The target is a ModE family transcriptional regulator from Burkholderiales, and the binder is an 80-residue helical minibinder.

Target sequence: MPSQAIDPHVRFRMRIHHDGSIAIGPGKVALLEAVRERGSISAAARHLNMSYRRAWMLIDELNRSLEMPATHAEMGGQRGGGCVLTPVGESIVALYRGIEETAYAACTAQIHALDKLLKR

Starting binder: MRELSEAERRLLEIFLRGSRRMGGATSEEEAFEAFDEFVAEFERAARETGMEESPFADRLLALMFAVFQEARRRVEERNQ

Predicted structure:
């Protein structure tokens, strides 16, 4: 087994800038995925080992950068209240992960070449 | 309706105190400070009472997020 990560691989950290700040990036997308899976910001934060304040900040920053919000407060769900993704939020996750997948697939040879330079 | 447990009453009291402080905020910094103090106190109390994954606690957190959003909107409007 290698002495570094069990399955080392390249992770893309794409950041989309808007009005001088990062509107969409890996932290916000991961949080959206966790909100979708867990049904609330607090549960998503626990899943990601993230403070509720940090999770709240990321969601608020994202929503303020968009024409339409990525999340929507849900009242009366199975948990009595929570948070779900809007169609915009679902699109952001799908597009972001799709770009990563495409970039990874297109750059396999270069990624392999870089990997050969790493210490074993 | 139903009576709140002691743990639920403690969390609700923290929520109500945080909500009042946030409603009195006159700047974005005051609103963030109120929110930070609420979260720290609420999370500690939830841990101490075993309520960390309680639907009751999650509902109060979701409500405080809405309270905080409203406080920020109010402050932003007054400062413009």
């Amino acid at each position: 087994m290698p002495s570094q990560a069990i399955d080392p691989h390249v992770r893309f950290r794409m950041r989309i800038h808007h009005d001088g700040s990062i509107a969409i990036g890996p932290g916000k997308v991961a949080l959206l995925e966790a909100v979708r899976e867990r049904g609330s910001i607090s549960a998503a934060a626990r899943h990601l080992n993230m403070s509720y304040r940090r999770a709240w900040m990321l969601i608020d920053e994202l929503n303020r950068s968009l024409e339409m919000p990525a999340t929507h407060a849900e009242m009366g769900g199975q948990r009595g209240g929570g948070c779900v993704l809007t169609p915009v939020g679902e699109s952001i996750v799908a597009l972001y992960r799709g770009i990563e997948e495409t970039a990874y697939a297109a750059c396999t040879a270069q990624i392999h070449a870089l990997d050969k330079l790493l210490k074993r | 309706m139903r009576e709140l447990s002691e743990a639920e009453r403690r969390l609700l009291e923290i929520f109500l105190r945080g909500s009042r402080r946030m409603g009195g905020a006159t700047s974005e910094e005051e609103a963030f400070e109120a929110f930070d103090e609420f979260v720290a106190e609420f999370e500690r109390a939830a841990r101490e009472t075993g309520m960390e994954e309680s639907p009751f606690a999650d509902r109060l957190l979701a409500l405080m997020f809405a309270v905080f959003q409203e406080a920020r909107r109010r402050v932003e409007e007054r400062n413009q």

The target's site is mostly helical. It offers nonpolar surface at Ile41, Tyr52, Trp56 and Met57, positive charges at Arg46, Arg53 and Arg64, and a negative charge at Asp60. It also includes Ser40, Ser42 and a stretch of strand and loop from Ala73 to Gly81. All structures and binding outcomes here are computed rather than measured.

Each variant modifies the current lead, which at first is the starting binder.

Problem: Is Met51→Leu expected to raise or lower affinity?

Solution: It is expected to do neither, so the lead stays. Position 51 sits in a binder loop, where neither methionine nor leucine keeps a lasting contact with the target.

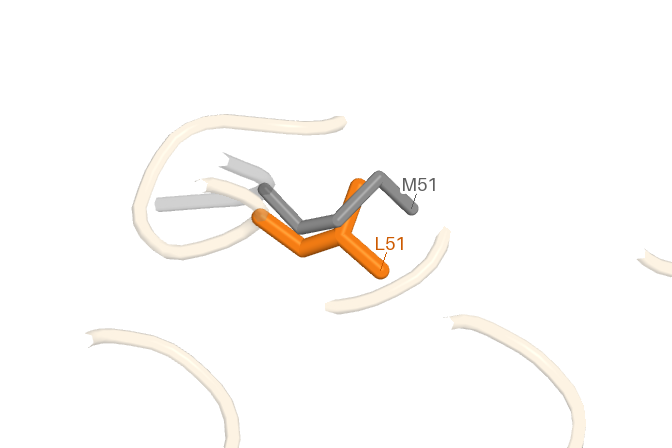
Met51→Leu, with the old side chain gray and the new one orange; target residues, blue when shown, are too distant to appear. Dashes in these pictures mark polar contacts in a single prediction; the text counts only contacts that most of the models share.

Problem: True or false: Phe65→Leu makes little difference to predicted binding.

Solution: False; predicted binding deteriorates, and phenylalanine stays. From the binder's third helix, Phe65 rests against the target's Ile41 and Trp56. The leucine variant cannot be placed reliably, so lost packing is only a possible explanation.

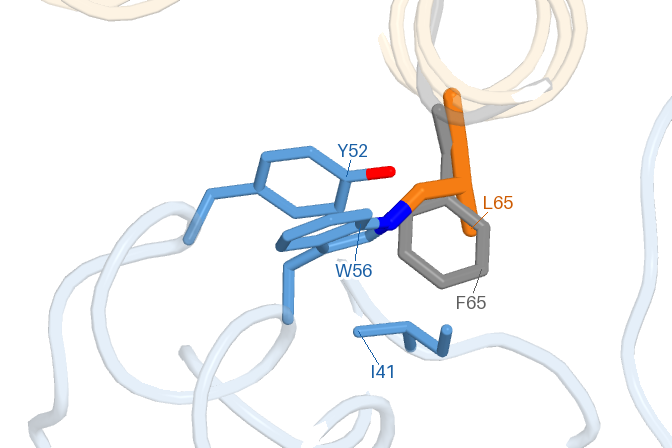
Phe65→Leu beside target residues Ile41, Tyr52 and Trp56.

Problem: What's the predicted binding outcome of Phe32→Tyr/Arg72→Tyr?

Solution: A reduction, and the pair is dropped. In the lead, Phe32 on the second helix touches the target's Met57, while Arg72 on the third forms a salt bridge with target Asp60 and lies near target Arg64. The tyrosines' positions are uncertain, and neither change can be blamed alone.

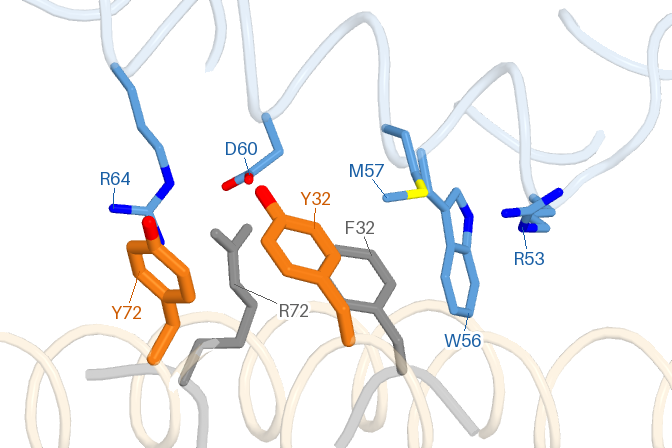
Phe32→Tyr/Arg72→Tyr with target residues Trp56, Met57, Asp60 and Arg64.

Problem: Would Ala62→Asp be a gain or a loss for modelled binding?

Solution: A gain, and this variant becomes the lead. Alanine on the binder's third helix only grazes the target's Tyr52. Aspartate fits against target Ser40 and Gly82 and hydrogen-bonds to the backbone of target Ile41, while binder Phe65 picks up contact with target Asp60. Carboxylates are good partners for backbone NH groups, which probably explains the benefit.

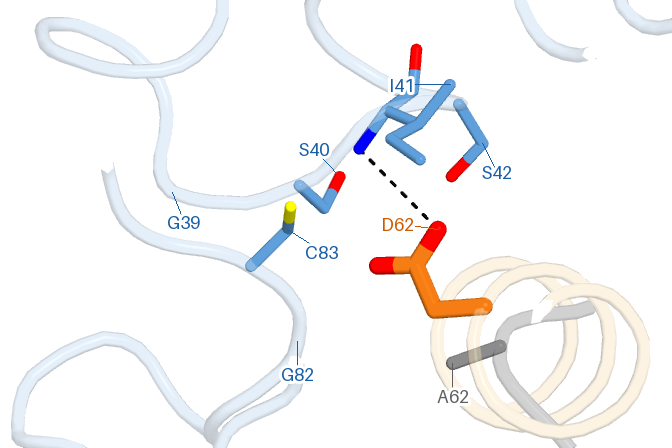
Ala62→Asp among target residues Ser40, Ile41, Ser42 and Gly82.

Problem: Is Phe32→Arg/Ala40→Thr expected to enhance or reduce affinity?

Solution: It is expected to enhance it, and both second-helix changes are kept. Position 32 gives up packing against the target's Met57 and puts a positive charge near target Arg64, hardly an obvious advantage. Thr40 hydrogen-bonds to target Arg53, where alanine had no consistent partner, and binder Val39 now leans on that arginine too. These contacts may account for the gain, but the variant does not separate the two changes.

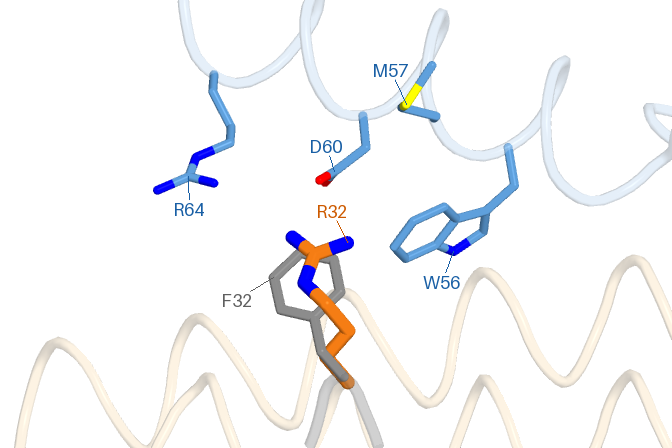
Phe32→Arg with target residues Trp56, Met57, Asp60 and Arg64.

Problem: True or false: compared with the current lead, Asp58→Glu/Phe68→Met changes computed binding very little.

Solution: False; computed binding weakens, and neither third-helix change is kept. Glutamate preserves the salt bridge to the target's Arg46 but loses aspartate's hydrogen bond and packing with target Ser42. Methionine, like phenylalanine, lies against target Trp56. The longer acid may fit less well, the aromatic ring may be missed, or both.

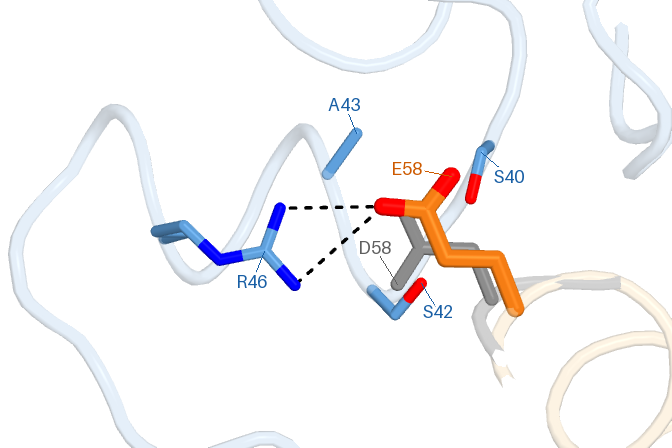
Asp58→Glu near target residues Ser40, Ser42 and Arg46.

Problem: What does Asp58→Ala do to predicted binding?

Solution: It causes a large reduction, so aspartate stays. Alanine can form neither the salt bridge to the target's Arg46 nor the hydrogen bond to target Ser42, which it scarcely reaches. Elsewhere, target Asp60 gains a salt bridge with binder Arg32 and loses contact with binder Phe65. The acid at 58 looks like an important anchor.

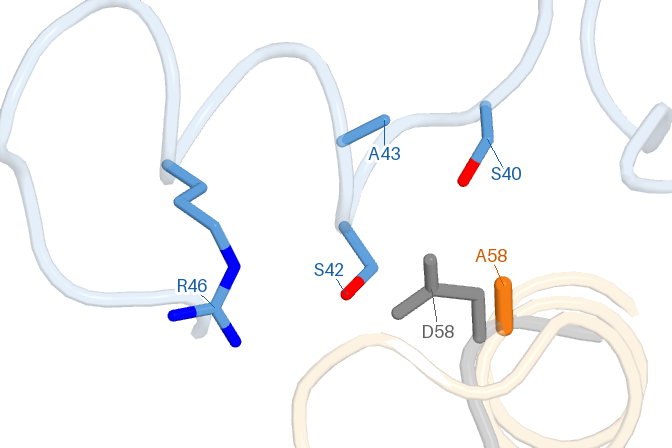
Asp58→Ala with target residues Ser42, Ala43 and Arg46.

Problem: Would Phe65→Asn be a predicted gain or loss for binding?

Solution: A gain, giving a new lead. Phenylalanine contacts the target's Ile41, Trp56, Ile59 and Asp60, whereas the smaller asparagine both rests against and hydrogen-bonds to Trp56. Binder Arg32 also gains a salt bridge to target Asp60, binder Ala66 meets target Met75, and binder Arg72 stops packing against target Arg64. A compact amide may supply a specific bond while letting its neighbours settle.

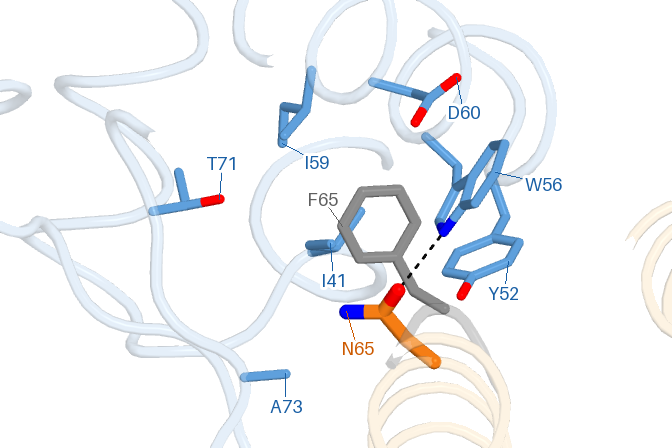
Phe65→Asn among target residues Ile41, Trp56, Ile59 and Asp60.

Problem: Should we expect Arg20→Glu to strengthen or weaken binding?

Solution: Neither is expected, and the lead is unchanged. The change reverses a charge on the binder's first helix, but neither side chain engages the target in any sustained way.

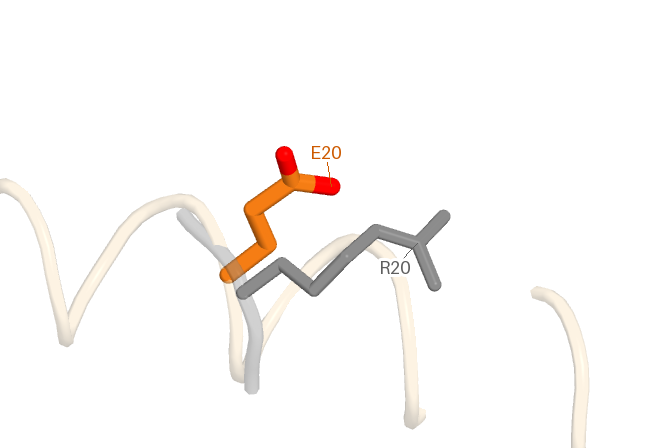
Arg20→Glu, with no target residue near enough to show.

Problem: True or false: Glu52→Gln leaves modelled binding much as it is.

Solution: True, and glutamate stays. This binder loop residue has a backbone hydrogen bond with the target's Arg46, which glutamine only brushes. That contact appears to contribute little.

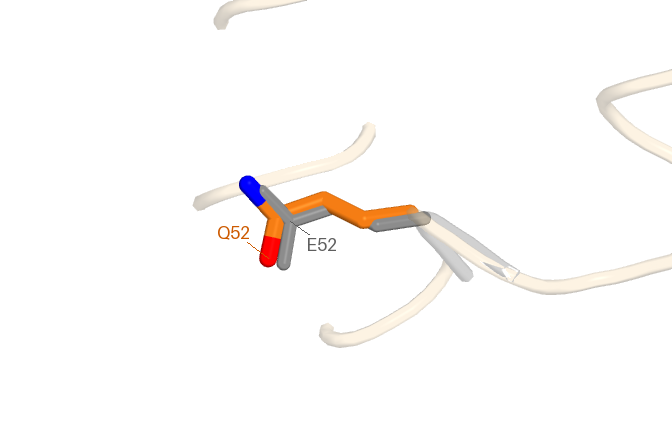
Glu52→Gln, shown without any target residues.

Problem: What's the computed binding outcome of Asn65→Tyr?

Solution: A large reduction, so asparagine remains. Tyrosine lies against the target's Ile41, Trp56 and Ile59 and hydrogen-bonds to its Asn63. However, the hydrogen bond to target Trp56 disappears, and binder Arg32 loses both its salt bridge to target Asp60 and its proximity to target Arg64. The bulky ring may make its own contacts at the expense of the surrounding fit.

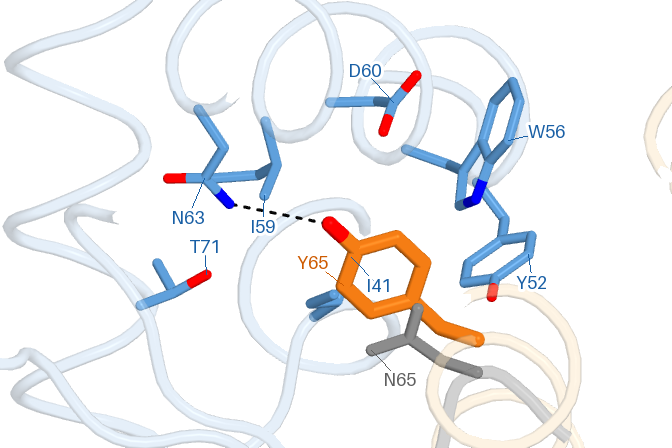
Asn65→Tyr with target residues Ile41, Trp56, Ile59 and Asn63.

Problem: Would Arg32→Gly/Glu52→Gln be a gain or a loss for predicted binding?

Solution: A loss, and the pair is set aside. Glycine gives up the salt bridge to the target's Asp60, while Gln52 this time retains the backbone hydrogen bond with target Arg46. Since Glu52→Gln alone is neutral in this same lead, glycine is the likely cause, through the missing bridge or its tendency to destabilize helices.

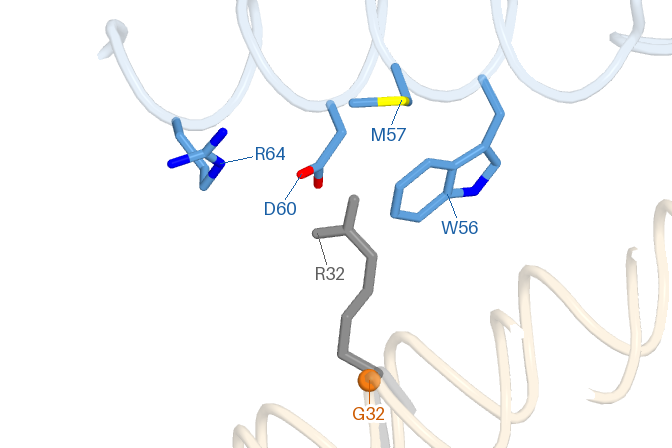
Arg32→Gly near target residues Trp56, Asp60 and Arg64.

Problem: Is Phe35→Trp expected to increase or decrease affinity?

Solution: No real shift is expected, and phenylalanine stays. From the binder's second helix, it nestles against the target's Tyr52 and Trp56, while tryptophan covers target Arg53, Trp56 and Met57. The larger ring seems to trade one patch for another of similar value.

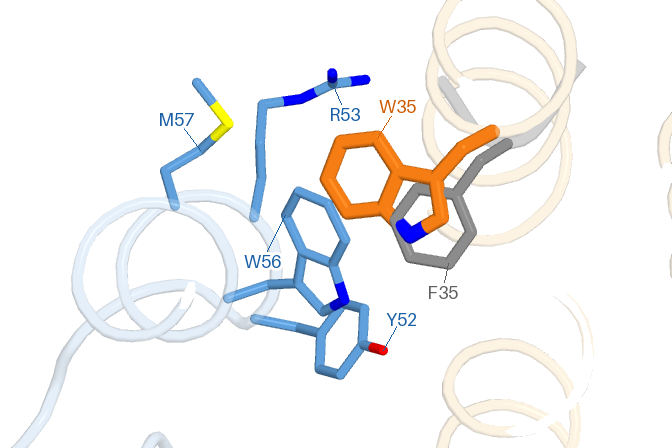
Phe35→Trp beside target residues Tyr52, Arg53, Trp56 and Met57.

Problem: True or false: Leu63→Lys has little effect on computed binding.

Solution: True, so the lead holds. Leucine on the binder's third helix sits against the target's Met75 and Gly80, whereas lysine only skims Gly80. Its packing against this target loop appears dispensable.

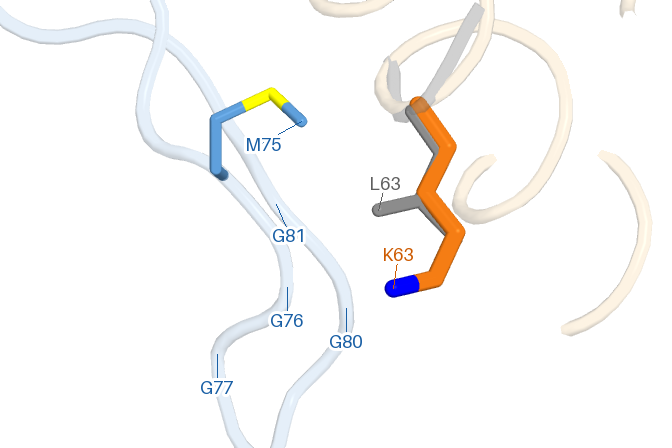
Leu63→Lys near target residues Met75, Gly80 and Gly81.

Problem: What happens to modelled binding with Arg32→Lys/Asp62→Ala?

Solution: It falls sharply, and the variant is discarded. Lysine rests on the target's Trp56 without arginine's bridge to target Asp60. Alanine loses the hydrogen bonds to target Ser40 and the backbone of target Ile41. Packing also disappears between binder Phe35 and target Tyr52, and between binder Asp58 and Leu61 and target Ser42. Undoing the earlier gain at 62 probably matters, though lysine's share is unknown.

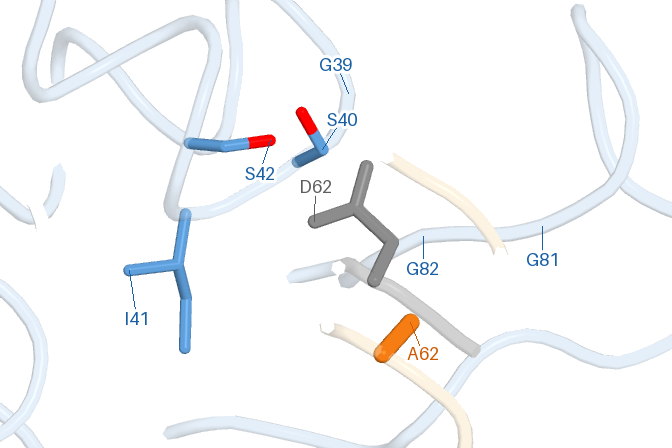
Asp62→Ala among target residues Ser40, Ile41, Ser42 and Gly82.

Problem: Would Arg59→Lys count as a gain or a loss in predicted binding?

Solution: Neither one, and arginine stays. On the binder's third helix, arginine makes only glancing contact with the target's Arg79, as lysine does with target Gly76. There seems to be little at stake in this swap.

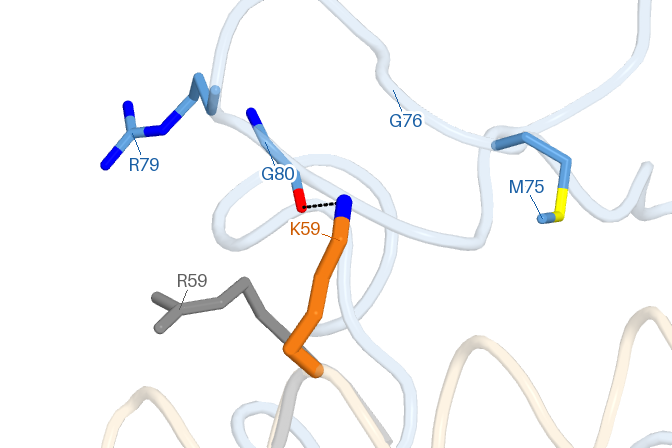
Arg59→Lys with target residues Gly76, Arg79 and Gly80.

Problem: Is Glu43→Met expected to enhance or reduce affinity?

Solution: It is expected to reduce it greatly, so glutamate is retained. Glu43, on the binder's second helix, hardly reaches the target's Tyr52 and Arg53, and the methionine variant has no dependable placement. The contacts do not explain so large a drop.

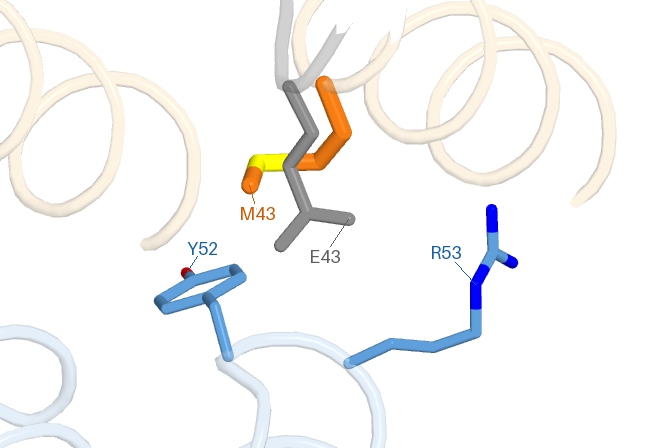
Glu43→Met near target residues Tyr52 and Arg53.

Problem: True or false: compared with the current lead, Asp36→Leu changes predicted binding very little.

Solution: False; predicted binding improves, and the change is kept. Leucine on the second helix gives up a salt bridge with the target's Arg53, retains the backbone hydrogen bond to it, and settles against target Arg53, Trp56 and Met57. An arginine's stalk offers nonpolar surface, so this patch plausibly suits a hydrophobic side chain.

Contacts shift elsewhere too. Target Ser42 gains hydrogen bonds and packing from binder Asp62, while losing its hydrogen bond to binder Asp58 and its contact with binder Leu61. Binder Glu53 stops packing against target Arg46.

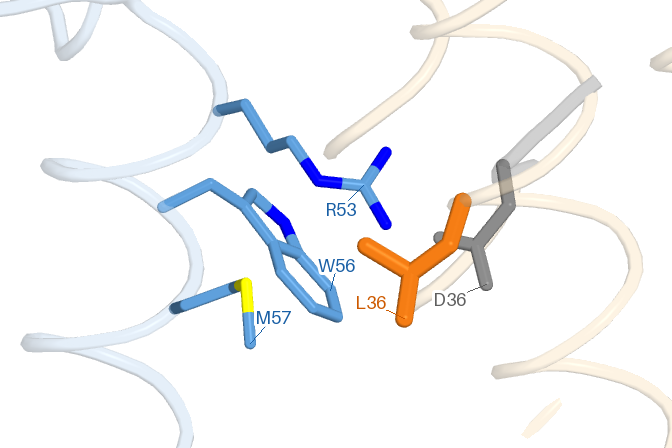
Asp36→Leu with target residues Arg53, Trp56 and Met57.

That variant is the best design overall. It carries Phe32→Arg/Asp36→Leu/Ala40→Thr/Ala62→Asp/Phe65→Asn, is predicted to bind far better than the starting binder, and has a confidently modelled interface.

Final binder: MRELSEAERRLLEIFLRGSRRMGGATSEEEAREAFLEFVTEFERAARETGMEESPFADRLLDLMNAVFQEARRRVEERNQ

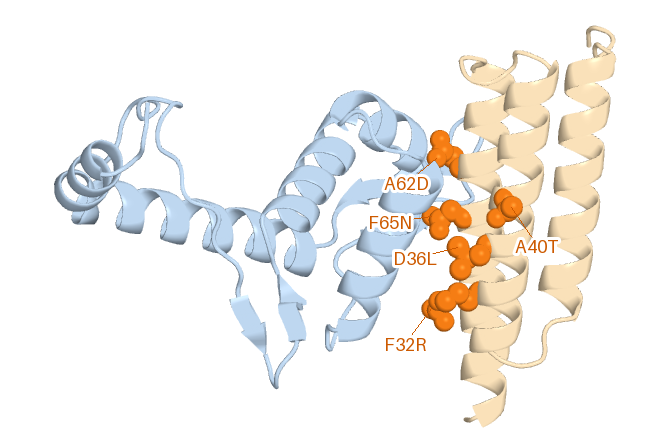
The final complex, with the target pale blue, the binder pale orange and side chains that differ from the start as orange spheres.

So what does this target want? The predictions favor a binder whose second and third helices cover the target's Tyr52, Trp56 and Met57 with nonpolar side chains, here Phe35, Leu36, Val39, Leu61 and Phe68. Binder position 35 accepts phenylalanine or tryptophan, and at 36 leucine is preferred even to a salt-bridging aspartate.

Around that patch, they favor well-placed polar groups. Binder Asp58 pairs with target Arg46, binder Asp62 hydrogen-bonds to target Ser40 and Ser42, and the compact binder Asn65 hydrogen-bonds to target Trp56. The binder's Arg32 and Thr40, adopted together, reach the target's Asp60 and Arg53 respectively.

The swaps tried at binder positions 20, 51, 52, 59 and 63 make little difference on their own. The predictions argue against alanine at 58 or 62, leucine or tyrosine at 65, probably glycine at 32 and, for reasons the contacts leave open, methionine in place of the binder's Glu43.